# Mutating a minibinder against a terminase small subunit

The target is the terminase small subunit from Paenibacillaceae.

Target sequence: MALTDKQMNFVNEYMKDMNGTAAYLRAGYKCTEEAARRAASRLLTNVDVMSEIGQRTDKMQEESGMSVQWVLDQYKEIIETNLKADPAVAKGALDSVAKHFGMFKDRTEIDLKVSKKLEEFFS

Starting binder sequence: SKAEEGLEEFEDIVKALVENLPLEDARKAVMILPYAFMKGFAKKGLLTPDVVERMNDIANKYLKEKEAQ

Co-folded model of the target and the binder:
């Protein structure tokens, strides 16, 4: 289905800062901020709205080099740096991973499981 | 729940990125990451307006805190 003019306006405003509430109000919907917050959240679950956002996000990634993979690489780097720099922080990170993926004896296996979990969620 | 697990993962990543990256890079991460998670939730049949609202709250919370520093 095609987007309405107001839905397209919403997408245009949303892509500026990823702020659904503000984008909804800037798109010209007349409502309270609380109503806009709920309505924007509903719009973001609309399959045609999500498809348009997806196309624009793909174009942004192509043009800028900023991507989901770049984000995941930064996250992995932060984890690895904290594991090296601060054993107390490393212990906390391992405990958090164990909570989500079960207990593992091998740090390399925990790192691999974290990467696989994120890949599965994003794929 | 599976939705709560996804929201915890989202928050863990956002917190780590915002706290450890320069503000400019943190903003870039927060621009891309919510859409990636919305796709993941939708694929699993877990995407609801409540989930989207909570993700937006999380992202705005950590960015706001960083911008205040």
């Amino acid at each position: 289905m095609a987007l309405t003019d107001k839905q397209m306006n919403f997408v245009n405003e949303y892509m500026k800062d990823m702020n659904g509430t503000a984008a909804y109000l800037r798109a010209g919907y007349k409502c309270t901020e609380e109503a806009a917050r709920r309505a924007a959240s509903r719009l973001l679950t609309n399959v045609d709205v999500m498809s348009e956002i997806g196309q624009r996000t793909d174009k942004m990634q192509e043009e800028s080099g900023m991507s989901v993979q770049w984000v995941l690489d930064q996250y992995k780097e932060i984890i690895e740096t904290n594991l090296k720099a601060d054993p107390a922080v490393a212990k906390g990170a391992l405990d958090s991973v164990a909570k989500h993926f079960g207990m593992f004896k091998d740090r390399t296996e925990i790192d691999l499981k974290v990467s696989k979990k994120l890949e599965e969620f994003f794929s | 729940s599976k939705a709560e697990e996804g929201l915890e993962e989202f928050e863990d990543i956002v917190k780590a990125l915002v706290e450890n990256l320069p503000l400019e890079d943190a903003r870039k991460a927060v621009m891309i990451l919510p859409y990636a998670f919305m796709k993941g939730f939708a694929k699993k049949g877990l995407l609801t307006p409540d989930v989207v609202e909570r993700m937006n709250d999380i992202a705005n919370k950590y960015l706001k805190e960083k911008e205040a520093q």

All structures and all effects on binding are computed, not measured.

## Ala29Tyr+Met31Asp

Is it true that Ala29Tyr+Met31Asp in the binder would leave binding unaffected?

Prediction: No, binding would drop, so the starting design remains the template, the best design so far and the basis for each new candidate. On binder helix 2, Ala29 grazes target Trp70 and Val71, while Met31 rests against target Met18 and Met60. The candidate cannot be placed confidently on the target. Tyrosine may crowd its site, or aspartate's charge may suit the oily methionines poorly.

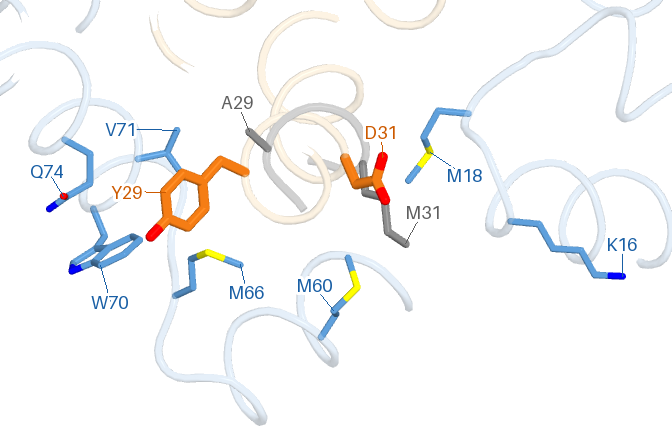
Ala29Tyr+Met31Asp, with old side chains gray, new ones orange, and target residues including Met18, Met60, Trp70 and Val71 blue. In every panel, a dashed line is a polar contact in that particular model; a bond that most other predictions lack is treated as absent in the text.

## Glu9Gln+Ala29Tyr

Does Glu9Gln+Ala29Tyr make the binder stick better?

Prediction: No, it makes binding worse. Glu9, on binder helix 1, touches target Leu118 in the template, but this candidate yields no reliable binding arrangement. Suspicion falls on the tyrosine shared with the previous candidate, although neither pair isolates it.

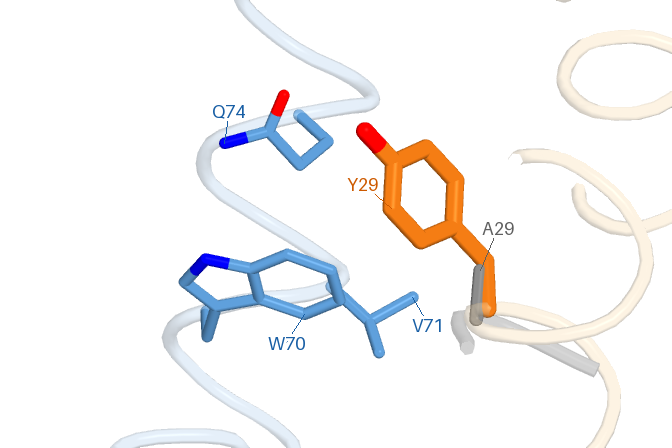
Ala29Tyr beside target Trp70, Val71 and Gln74.

## Leu21Gln+Asn60Gly

Should I prioritize Leu21Gln+Asn60Gly?

Prediction: There is no particular reason to; binding is about unchanged. Binder loop residue Leu21 skims target Gln74 and Ile78, and glutamine settles against that isoleucine. On binder helix 3, glycine gives up Asn60's faint contact with target Asn19. Both positions seem tolerant, and the template stays.

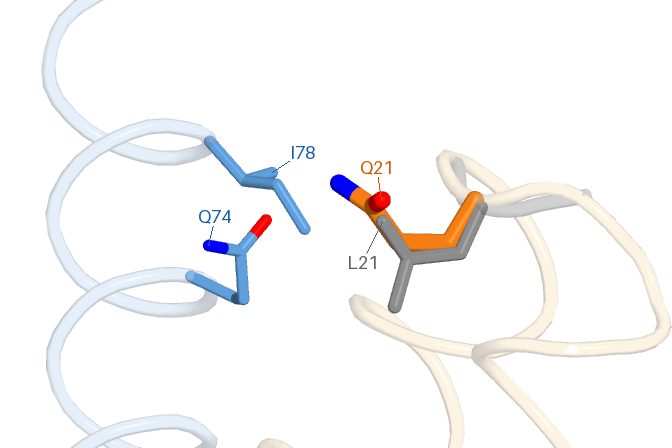
Leu21Gln near target Gln74 and Ile78.

## Tyr35Phe

Tyr35Phe: keep or toss, binding-wise?

Prediction: Either, as binding is essentially unaffected. Tyr35, on binder helix 2, lies against target Met50, Ile53, Gly54 and Thr57. Phenylalanine preserves these contacts except the one with Thr57, suggesting that the ring matters more than its hydroxyl. The template retains tyrosine.

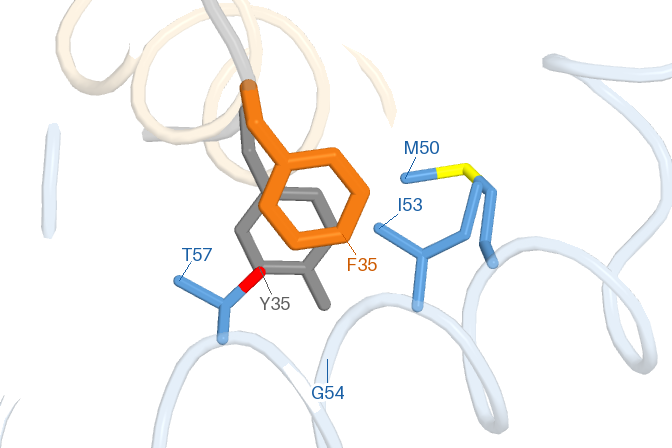
Tyr35Phe with target Met50, Ile53, Gly54 and Thr57.

## Val30Leu+Asn56Trp

With Val30Leu+Asn56Trp, would the binder hold on more firmly?

Prediction: No, about as firmly as before. On binder helix 2, leucine loses Val30's light touch on target Met18. On helix 3, tryptophan lies against target Tyr14, where Asn56 only brushes target Met18 and Leu44. The added aromatic contact brings the pair no net gain, and neither mutation is kept.

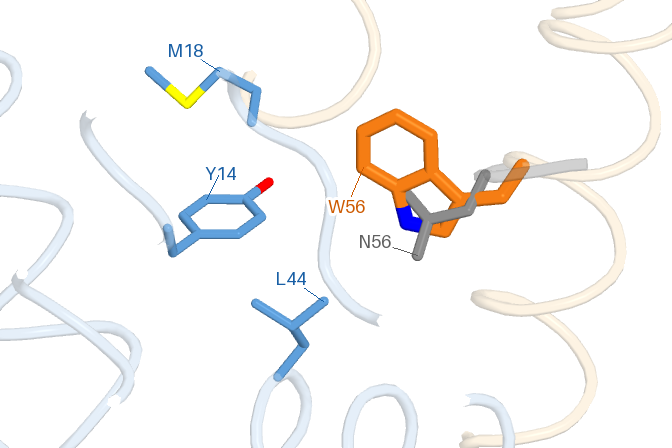
Asn56Trp among target Tyr14, Met18 and Leu44.

## Ala36Ser

Is it true that Ala36Ser would leave binding unaffected?

Prediction: Yes, essentially unaffected. Ala36, on binder helix 2, sits against target Val68 and Phe122, whereas the more polar serine only just reaches the valine. Its small size may make it tolerable. Alanine stays in the template.

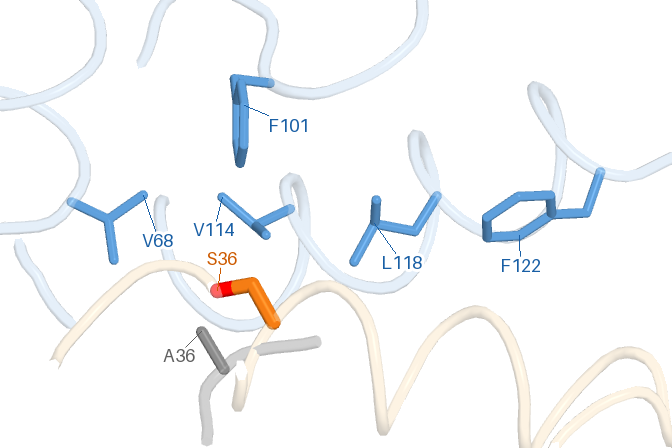
Ala36Ser with target residues including Val68 and Phe122.

## Ala16Glu+Ile32Val

I would appreciate your view: does Ala16Glu+Ile32Val improve binding?

Prediction: No, binding worsens. Ala16, on binder helix 1, meets target Tyr75, and Ile32, on helix 2, nestles among target Met60, Met66 and Val68. No dependable complex emerges for the candidate. A charge beside the aromatic ring or a less fully filled hydrophobic pocket could be responsible.

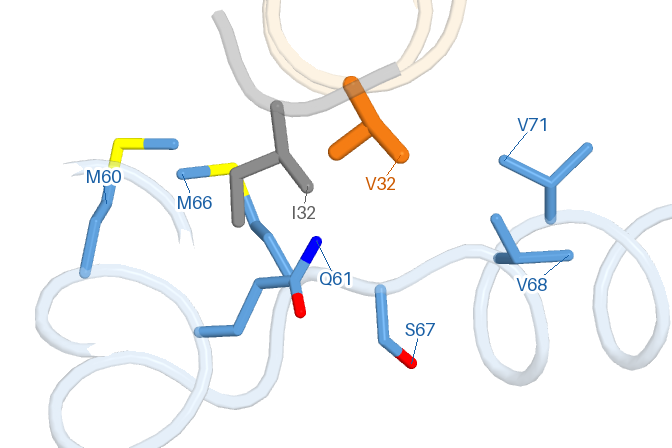
Ile32Val with target residues including Met60, Met66 and Val68.

## Thr48Lys

Should Thr48Lys be high on my list of binders to make?

Prediction: Not especially; binding stays roughly level. Threonine and lysine at this binder loop position both make only glancing contact with target Thr45, so the new charge apparently finds no partner. The template is unchanged.

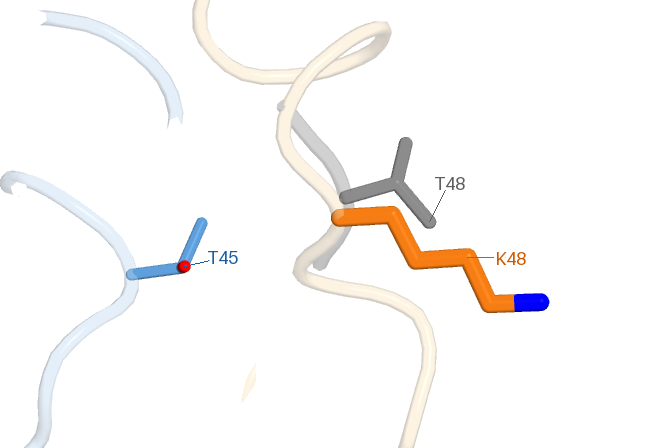
Thr48Lys near target Thr45.

## Met38Tyr+Lys39Glu

Met38Tyr+Lys39Glu: keep or toss?

Prediction: Toss; binding worsens. On binder helix 2, Met38 lightly touches target Tyr14, Leu44 and Met50, and Lys39 skims that same methionine. The candidate's placement is uncertain. A rigid ring may fit less easily than flexible methionine, or the charge reversal may be at fault.

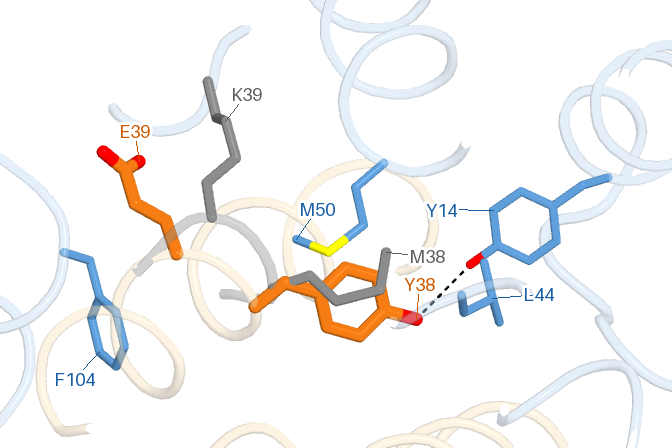
Met38Tyr+Lys39Glu with target Tyr14, Leu44, Met50 and Phe104.

## Asn20Gly+Gly40Ala

Would a binder carrying Asn20Gly+Gly40Ala grip the target more firmly?

Prediction: No, about as firmly as the template, which stays. On binder helix 1, glycine loosens Asn20's contact with target Ile78. On helix 2, Gly40 hardly reaches target Phe121, while alanine's methyl group meets both Phe121 and Phe122. A loss and a gain may be cancelling.

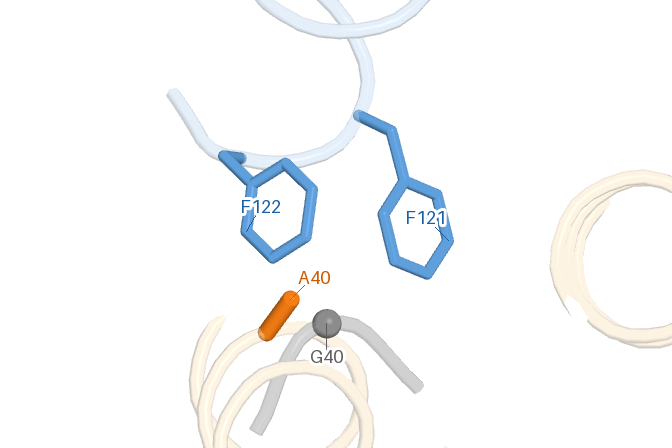
Gly40Ala beside target Phe121 and Phe122.

## Ile32Tyr+Tyr35Phe

Is it true that Ile32Tyr+Tyr35Phe would make no difference to binding?

Prediction: No, binding would drop, and the candidate has no trustworthy position on the target. Since Tyr35Phe alone is neutral, Ile32Tyr is the likelier cause. The pocket formed by target Met60, Met66 and Val68 probably accommodates isoleucine better than a large ring with a polar tip.

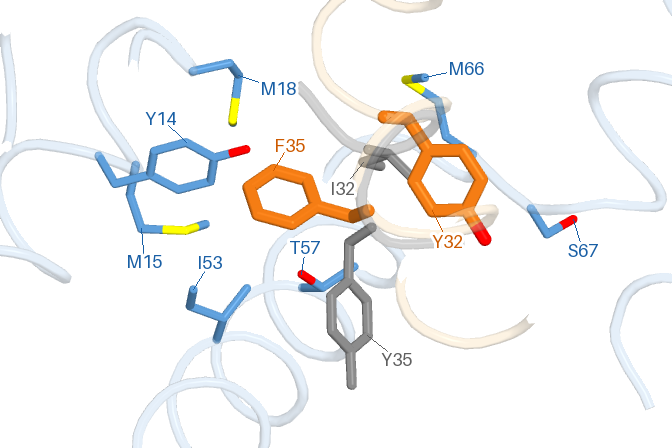
Ile32Tyr+Tyr35Phe with target residues including Met18, Ile53, Thr57 and Met66.

## Asp25Thr+Gly40Ala

Does Asp25Thr+Gly40Ala help the binder stick to the target?

Prediction: Yes, it improves binding, and this candidate becomes the template. Binder Ala40 again meets target Phe121 and Phe122. Earlier in helix 2, Asp25 grazes target Trp70, and uncharged threonine also brushes target Met66. Elsewhere, binder Asn20 gains a hydrogen bond to target Asn82, while binder Leu17 loses contact with target Gln74 and Tyr75. The methyl group may pay off when Asn20 is retained, but threonine could also contribute.

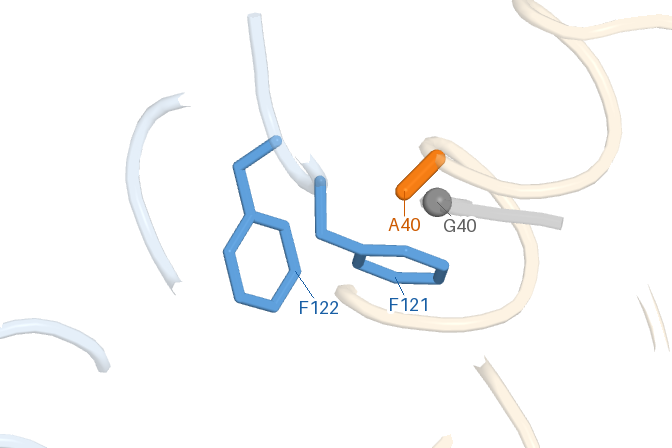
Gly40Ala with target Phe121 and Phe122.

## Ala29Phe

Should I prioritize Ala29Phe?

Prediction: No, deprioritize it; binding falls sharply. Binder Ala29 now sits directly against target Val71, and with phenylalanine no convincing complex forms. Together with both Ala29Tyr candidates, this lone mutation suggests that there is too little room here for an aromatic ring.

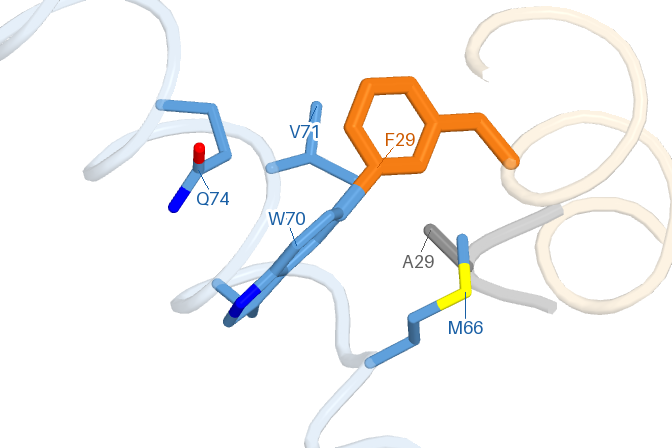
Ala29Phe near target Met66, Trp70, Val71 and Gln74.

## Met55Leu

Met55Leu: keep or toss, binding-wise?

Prediction: Keep; binding improves, and the mutation joins the template. Neither residue at this position on binder helix 3 touches the target consistently, so contacts do not explain the gain. Leucine might steady the binder's own fold.

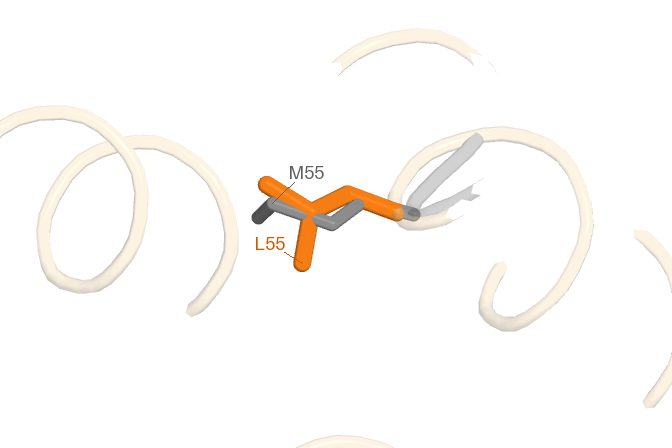
Met55Leu, with no target residue close enough to be drawn.

## Lys28Arg+Leu33Ile

Given Lys28Arg+Leu33Ile, would the binder hold the target more firmly?

Prediction: No, far less firmly. On binder helix 2, arginine preserves lysine's contact with target Met66, and isoleucine preserves leucine's with target Val71. Farther away, binder Lys15 parts from target Ala93, and binder Asn56 loses a hydrogen bond to target Tyr14. The local contacts leave so large a drop unexplained, though isoleucine, which branches next to the backbone, might shift the helices.

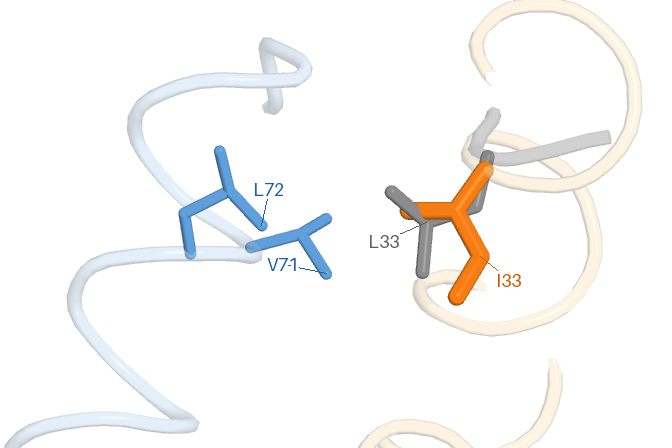
Leu33Ile beside target Val71 and Leu72.

## Glu9Met+Pro34Leu

Is it true that Glu9Met+Pro34Leu would leave binding unaffected?

Prediction: No, binding would rise, and both mutations enter the template. Binder Glu9 lies against target Lys117 and Leu118, and methionine extends that contact to target Phe121. On binder helix 2, Pro34 only skims target Tyr14, whereas leucine rests on target Met18. Both add hydrophobic contact, and replacing proline may also make the helix more regular. Their contributions cannot be separated.

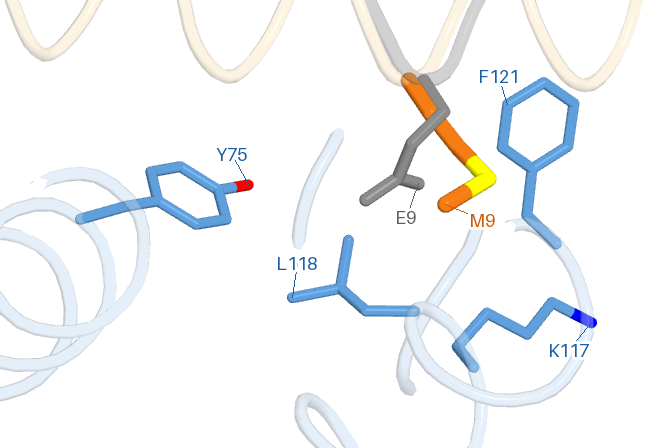
Glu9Met among target Tyr75, Lys117, Leu118 and Phe121.

## Met31Tyr+Pro49Asp

In your view, does Met31Tyr+Pro49Asp make the binder stick better?

Prediction: No, it makes binding worse. Binder Met31 sits among target Met15, Met18 and Met60. Tyrosine trades Met15 for target Asp17 and hydrogen-bonds to the backbone of target Lys16. On binder helix 3, aspartate forms a salt bridge with target Arg42 but loses Pro49's contact with target Thr45. The new polar bonds may not repay the lost packing.

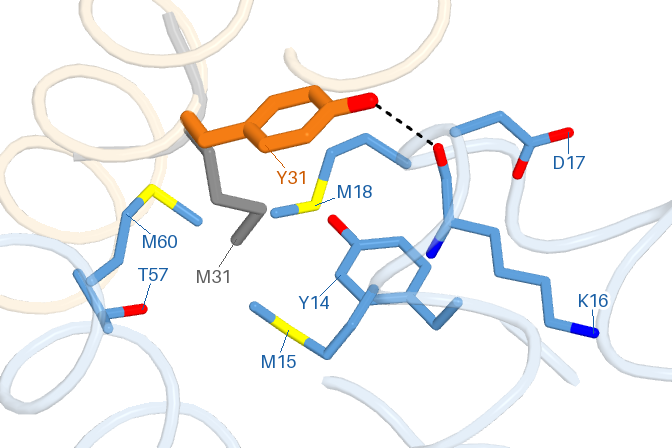
Met31Tyr with target residues including Met15, Lys16, Met18 and Met60.

## Asn60Gln

Should I prioritize Asn60Gln when choosing which binders to make?

Prediction: No particular reason; binding is about the same, so the template stands. Binder Asn60 now touches target Asn19 and hydrogen-bonds to the backbone of target Met18. The longer glutamine bonds to the backbone of target Asp17 instead, apparently an even exchange.

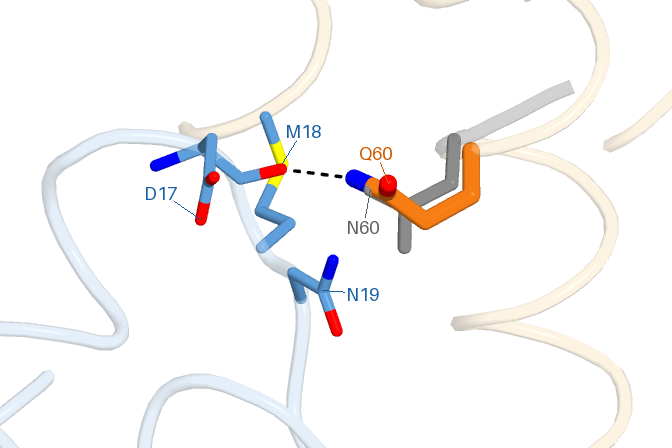
Asn60Gln near target Asp17, Met18 and Asn19.

## Glu9Met+Asp25Thr+Pro34Leu+Gly40Ala+Met55Leu

The best design overall carries these five mutations. It is predicted to bind far better than the starting design, and its interface is modelled with confidence.

Final sequence: SKAEEGLEMFEDIVKALVENLPLETARKAVMILLYAFMKAFAKKGLLTPDVVERLNDIANKYLKEKEAQ

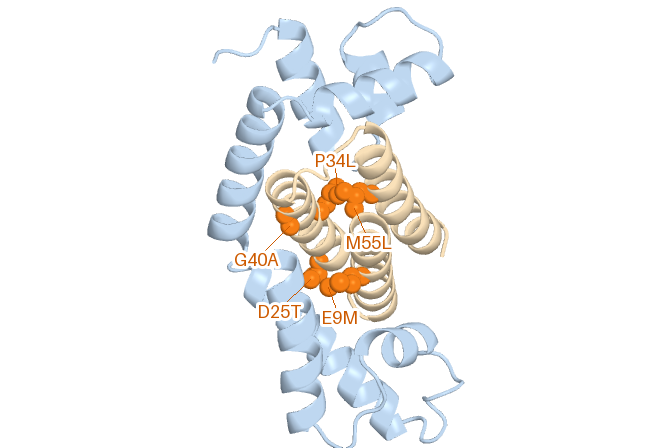
The whole final complex, with the target pale blue, the binder pale orange and side chains that differ from the start as orange spheres.

What does this target want from a binder?

The predictions favor a broad hydrophobic face centered on binder helix 2. Met31 and Ile32 supply nonpolar, nonaromatic side chains for the methionine-rich surface around target Met18, Met60 and Met66, with binder Leu34 alongside. Binder position 35 accepts tyrosine or phenylalanine against target Met50, Ile53 and Gly54, while position 29 favors a small residue against target Val71. Binder Met9, Phe37, Ala40 and Phe41 gather around target Phe121.

On the flanks, binder Ile13 and Ala16 cover target Tyr75. Helix 3 adds polar contacts, with binder Glu53 and Asp57 pairing with target Arg37 and binder Asn56 bonding to target Tyr14. Leucine is favored at binder position 55, away from the interface.

The predictions argue most clearly against an aromatic ring at binder position 29. With less certainty, because the mutations come in pairs, they disfavor acidic residues at 16, 31, 39 or 49, tyrosine at 31, 32 or 38, and valine at 32. Even the conservative-looking Lys28Arg+Leu33Ile carries a large predicted cost.